# Fitting a minibinder to a Marinobacter adenine glycosylase

How can a small helical protein grip a surface that mixes greasy side chains, exposed backbone and charges of both signs? That is the problem posed by this site on the A/G-specific DNA-adenine glycosylase from Marinobacter. All structures and binding effects here are computed predictions, and nothing has been measured.

Target sequence (possibly one domain of the enzyme): MAILGKPEKERLLAWYQDNGRHELPWRKLQTPWAIFVAESLLRRTKASTVAGIYPSLIDEFRCPEDVLGKKNLWQQKTNALGIASRANQFFSACEQLIQQHQGEVPGNYNDLITLPGVGHYIANAVISFGYHRPAYIIDTNTIRVASRVTGEQITQAEHRSKKAKRLLEHCFGDQDGLSPHLNFALLDLAFSICKPSKPDCNACPLSNCCQYSAAPGS

Starting binder, 92 residues: MRRRRRSSDDLELSALFSSMAISALQGLLYELNERSGGSPRRFYKSLSRYGIRELFELSLEAMRAEDAGDYEREREIYREILRVIAEIRREL

Co-folded model of the target and the binder:
Amino acid sequence: MAILGKPEKERLLAWYQDNGRHELPWRKLQTPWAIFVAESLLRRTKASTVAGIYPSLIDEFRCPEDVLGKKNLWQQKTNALGIASRANQFFSACEQLIQQHQGEVPGNYNDLITLPGVGHYIANAVISFGYHRPAYIIDTNTIRVASRVTGEQITQAEHRSKKAKRLLEHCFGDQDGLSPHLNFALLDLAFSICKPSKPDCNACPLSNCCQYSAAPGS
Amino acid sequence: MRRRRRSSDDLELSALFSSMAISALQGLLYELNERSGGSPRRFYKSLSRYGIRELFELSLEAMRAEDAGDYEREREIYREILRVIAEIRREL
């Protein structure tokens, strides 16, 4: 039985409505292409830095063909991110989208994971935020929240294993994953409340069902 | 020295309209995905069929207005997004 039922998920969503990072520009446009671009840039770059260029970038580059037709402009606009070496990988992904997917970002995990530079996180982010289907976003942050709520620990090496998915399933109960709103809520909870050190459990919407917040702070 | 009037009120009102429009757009995208039977190809075609590009253009324009501090323009754009969504829903 999942730790979070419907009331707990509703409480998390209510918290998200009031406290979420709604200002991030990729949250205002959730098409497969827009999300793919955003997540590709966010891979090793701070959200605030990406946010500064993303609206201009997505306006200029609306499809993979735009990117490949204007590579120099892409590099100029992304120069502030300091990731020139990643530009070639992204161009290769755009080539594959055109050659194998009719210029469309695919919506299934197996096709997404074949794209250059796309791992588990980007694949599930596209499925969740671009295609609006259930998915688990599995990273150090979501694992931290789920571990604290359930009281279960997994090792760093296990973060990419089936144990991480089972941990999230134990916490949330959905076999196929969370809705996009719940995924954003979980990411933002991990960002601002359930932090790696000194989590703000007094402000946490999940404190009533969380083993970490119920335990004496020792 | 120029005093700013109602700057925080304008920002709060823009955040309200932004939240309403984004929630409505997400609801529309969810419904289009359901109608596609979970097929990525059919979902992508429905985005084109229902003119989601217009909503994309309006969203970018709203982002530009927010970046410029033109919160009245930003709110006007989010109201237009809501109107377009209503038109699309009448066609569904």

Each candidate carries substitutions in the binder and is compared with the baseline, the best design so far.

## The helix 3 face and the target's loops

Q: What does L60V do in helix 3?

A: The candidate is inferior by the score. Binder L60 rests against target I58 and D59, whereas the valine version cannot be placed with confidence. Valine is shorter and branches near the backbone, so it may fit this patch poorly.

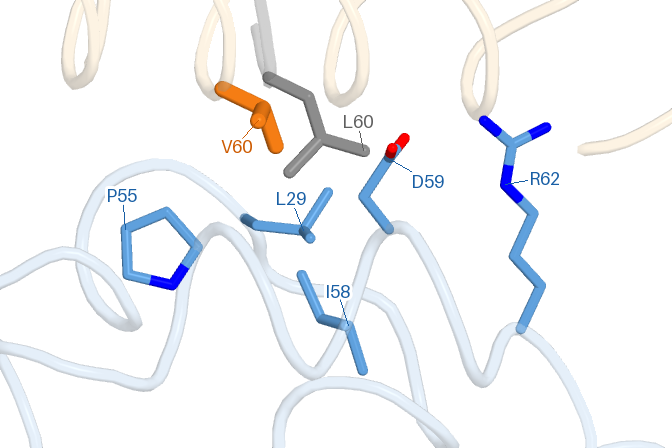
L60V beside target L29, P55, I58, D59 and R62, with the old side chain gray, the new one orange and target residues blue. Throughout, dashed lines are the polar contacts of just the one model drawn; the text follows the consensus of the predictions, so the two can differ.

Q: How does P40T fare in helix 2?

A: It is superior by the score and becomes the baseline. Proline lies against target G107 and Y131; threonine hydrogen-bonds to the G107 backbone, which proline's side chain cannot do. Hydrogen bonds also appear from binder N33 to target R133 and from binder Y44 to the target V105 backbone. Together these probably explain the gain.

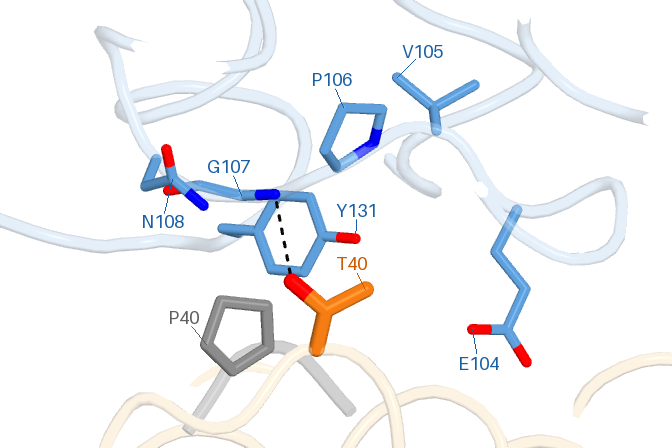
P40T with target E104 through N108 and Y131.

Q: What about N33F/R41N, in helices 1 and 2?

A: By the score, this pair is far inferior. In the baseline, N33 hydrogen-bonds to target R133 and R41 to target Q102. The candidate has no dependable binding model. Removing a polar group at 33 or shortening one at 41 could each be responsible.

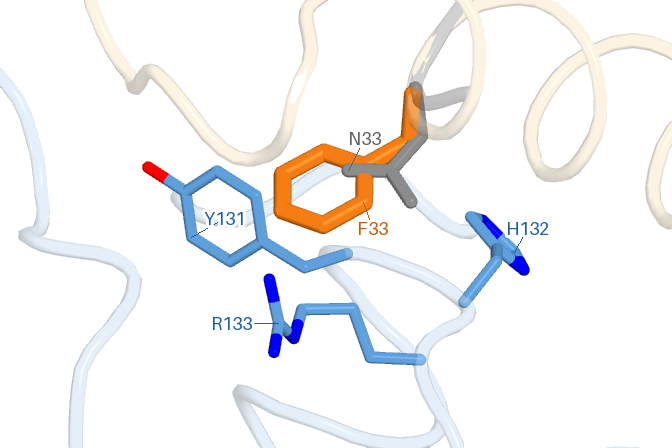
N33F near target Y131, H132 and R133.

Q: What happens with Y30A in helix 1?

A: The score is about level, and the baseline stays. Tyrosine leans on target H132, which alanine only grazes, and binder E57 now sits near the like-charged target D59. The ring's contact seems to contribute little.

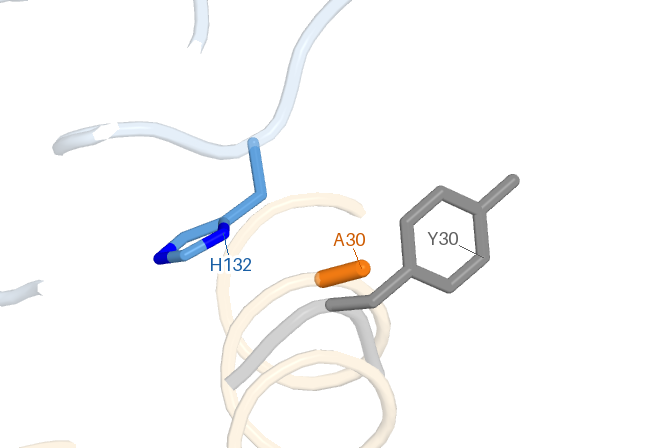
Y30A next to target H132.

Q: How does L60I compare?

A: It is far inferior by the score. Leucine now nestles among target L29, P55 and D59, while isoleucine yields no reliable pose. The two are equal in size, so shape is the likely issue: like valine, isoleucine branches next to the backbone.

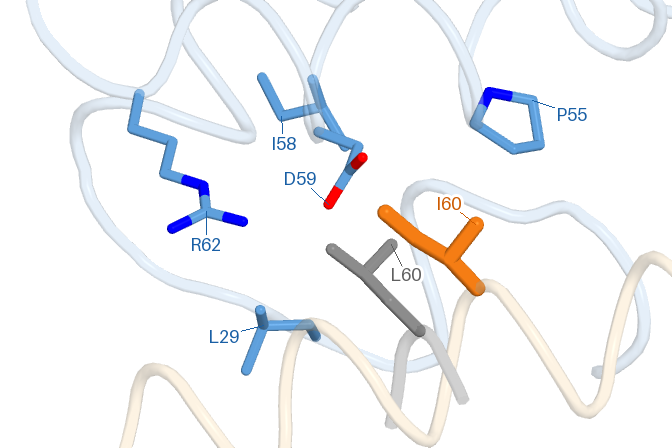
L60I with target L29, P55, I58, D59 and R62.

Q: What does L25A do in helix 1?

A: The result is inferior by the score. Leucine only brushes target K28, and alanine keeps no consistent contact with the target. So small a contact change does not explain the loss.

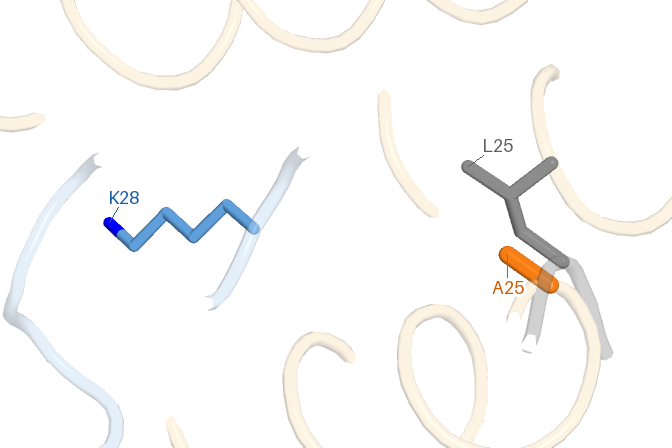
L25A beside target K28.

## Polar contacts and the charged rim

Q: What comes of Y44F in helix 2?

A: This candidate is inferior by the score. Y44 packs against target P32 and E104 and hydrogen-bonds to the V105 backbone; with phenylalanine, the binder's placement is uncertain. Only the hydroxyl is removed, suggesting that its bond helps position the ring.

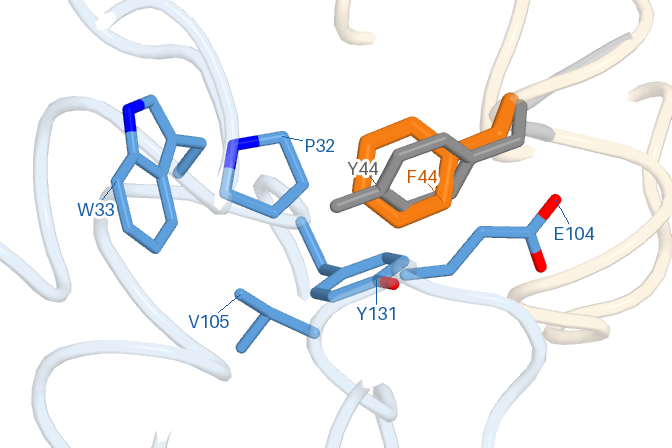
Y44F laid onto the earlier design's pose, with target P32, W33, E104, V105 and Y131.

Q: How does L29I/E57L fare, across helices 1 and 3?

A: The combination is far inferior by the score, and no trustworthy pose emerges. Baseline binder L29 touches target H132, and E57 forms a salt bridge with target R62. Leucine cannot supply that charge, but the reshaped side chain at 29 may also matter.

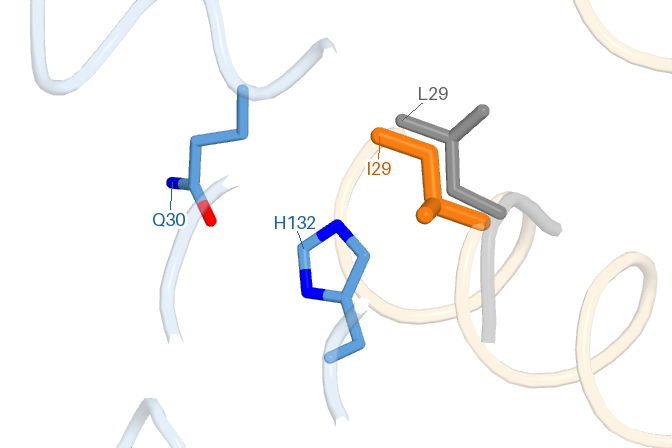
L29I near target Q30 and H132.

Q: And N33S/F56K, in the same two helices?

A: By the score, it is inferior. Serine gives up N33's hydrogen bond to target R133, instead bonding to the Y131 backbone and touching H132. F56 covers target L29, I58 and R62, of which lysine keeps only L29.

Binder M63 also loses target L29, and binder E57 lies near the like-charged target D59. Swapping a ring for a positive charge beside R62 is plausibly costly, though neither substitution is tested alone.

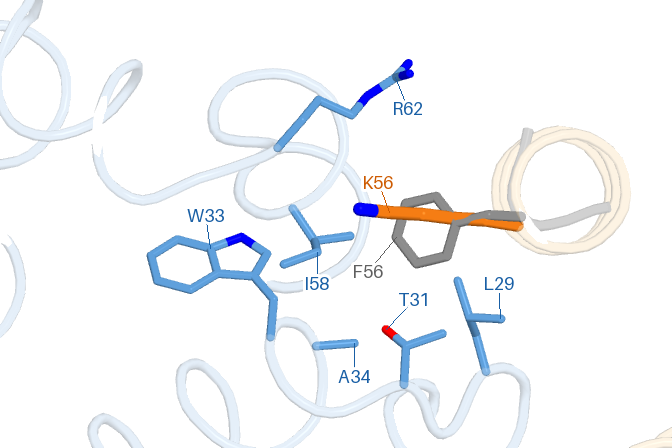
F56K with target L29, T31, W33, A34, I58 and R62.

Q: What does Q26N/E57D do to helices 1 and 3?

A: The pair is far superior by the score and is carried forward. Q26 packs on target Q30 and H181 and hydrogen-bonds to H181, while N26 only skims these and R27. D57 keeps the salt bridge to target R62, although it is close to the negative D59.

Binder T40 gains contact with target E104 and a hydrogen bond to Y131. The shorter side chains may let the binder seat better, but neither can be credited separately.

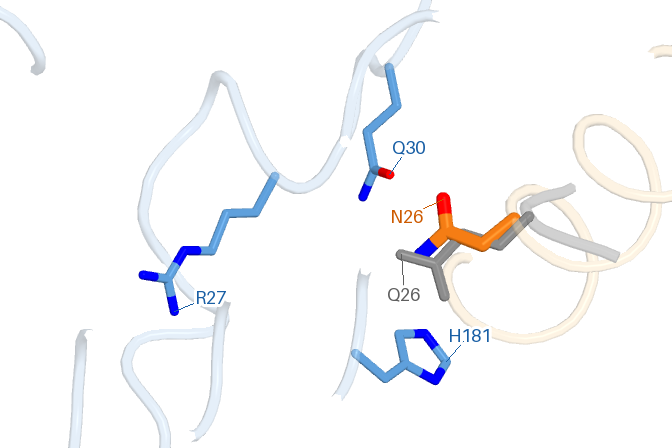
Q26N beside target R27, Q30 and H181.

## Around target Y131 and across to helix 3

Q: What is the effect of N33R?

A: It is far inferior by the score. Asparagine hydrogen-bonds to both target R133 and the Y131 backbone, whereas arginine leaves the pose unresolved. A long cation beside R133 probably brings crowding and repulsion. A need for a compact amide would also fit the phenylalanine and serine candidates.

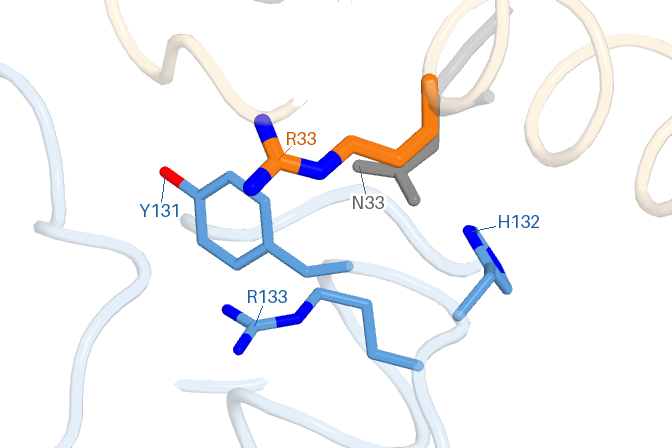
N33R with target Y131, H132 and R133.

Q: How does L25E/Y44W turn out?

A: This candidate is far inferior by the score, and it docks differently. Position 25 goes from grazing target K28 to forming a salt bridge with it. W44 lies on target R62, abandoning tyrosine's contacts with P32, E104 and V105. The larger ring may not fit the original site, though either substitution could drive the move.

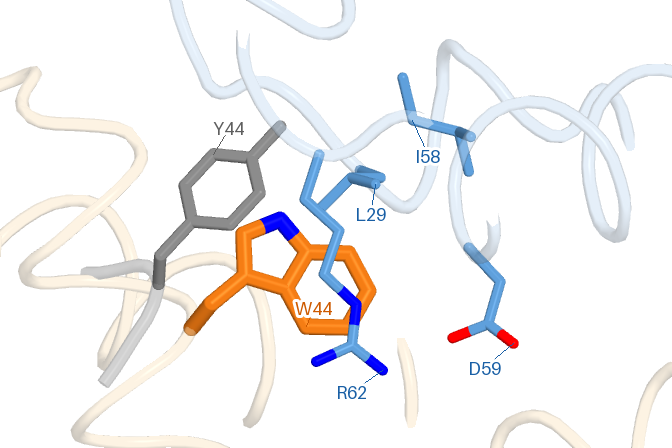
Y44W near target L29, I58, D59 and R62, with the old binder laid onto the new pose.

Q: What follows from R41K in helix 2?

A: Lysine is far inferior by the score. R41 hydrogen-bonds to target Q102 and forms a salt bridge with E104; K41 hardly reaches E104, and binder T40 loses its bond to target Y131. Charge alone seems insufficient without arginine's reach and multiple hydrogen-bond donors.

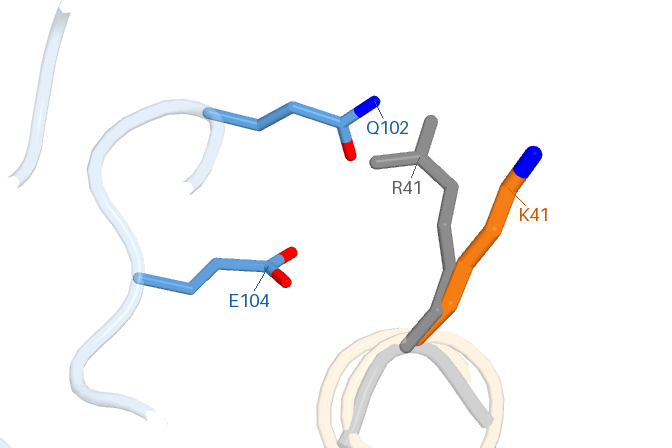
R41K beside target Q102 and E104.

Q: What does F43Y do in helix 2?

A: It proves superior by the score and becomes the baseline. The ring stays against target P32 and Y131, and a hydrogen bond to H132 is added. The hydroxyl likely helps because it finds a partner without disturbing the packing.

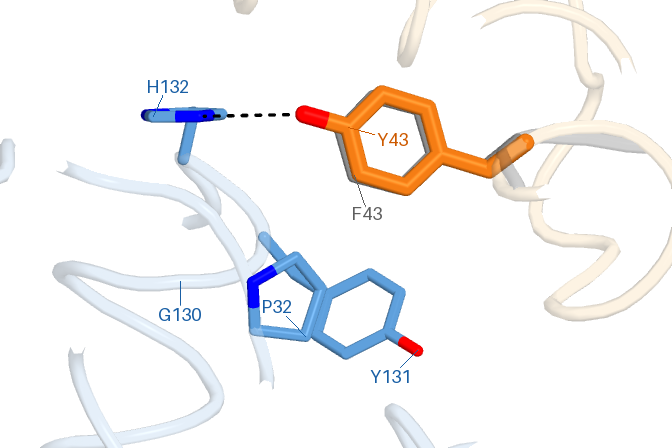
F43Y with target P32, G130, Y131 and H132.

Q: How does L60I behave on this baseline?

A: It is inferior by the score. Leucine contacts target L29, P55 and D59, while isoleucine contacts I58 and D59. Binder N26 gains a hydrogen bond to the target R27 backbone, apparently too little to offset the altered packing.

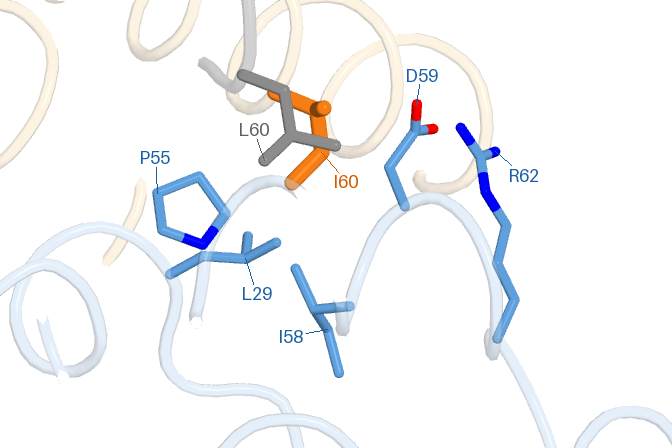
L60I among target L29, P55, I58, D59 and R62.

## What this target wants

The best design carries Q26N/P40T/F43Y/E57D. It is far superior to the start by the score, and its interface is predicted with confidence.

Final sequence: MRRRRRSSDDLELSALFSSMAISALNGLLYELNERSGGSTRRYYKSLSRYGIRELFDLSLEAMRAEDAGDYEREREIYREILRVIAEIRREL

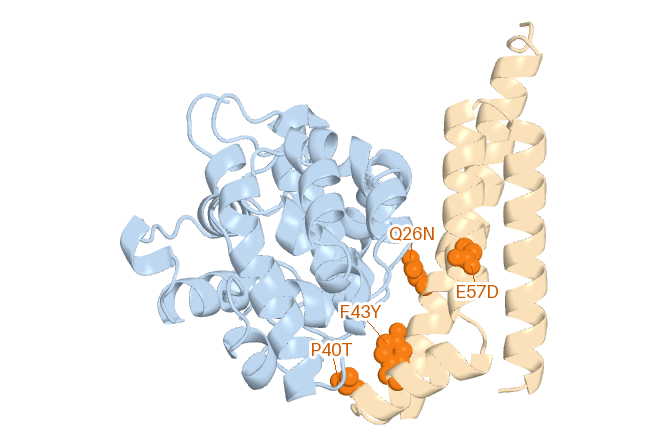
The final complex, with the target pale blue, the binder pale orange and side chains that differ from the start as orange spheres.

The predictions favor precisely placed hydrogen bonds around the target's loops. Binder N33 meets target Y131 and R133, T40 meets G107 and Y131, Y43 meets H132, and Y44 meets the V105 backbone. Arginine is preferred to lysine at 41, although its contacts are not evident in the final model.

On helix 3, the favored design sets nonpolar F56, L60 and M63 against the patch around target L29, P55 and I58. Complementary charges border them: binder D57 with target R62, R64 with D59, and E66 with K28. M63, R64 and E66 are never varied, and N26 and D57 are supported only as a pair.

The predictions argue against valine or isoleucine at 60, arginine at 33, alanine at 25 and removal of the hydroxyl at 44. Position 30 appears to tolerate a smaller side chain.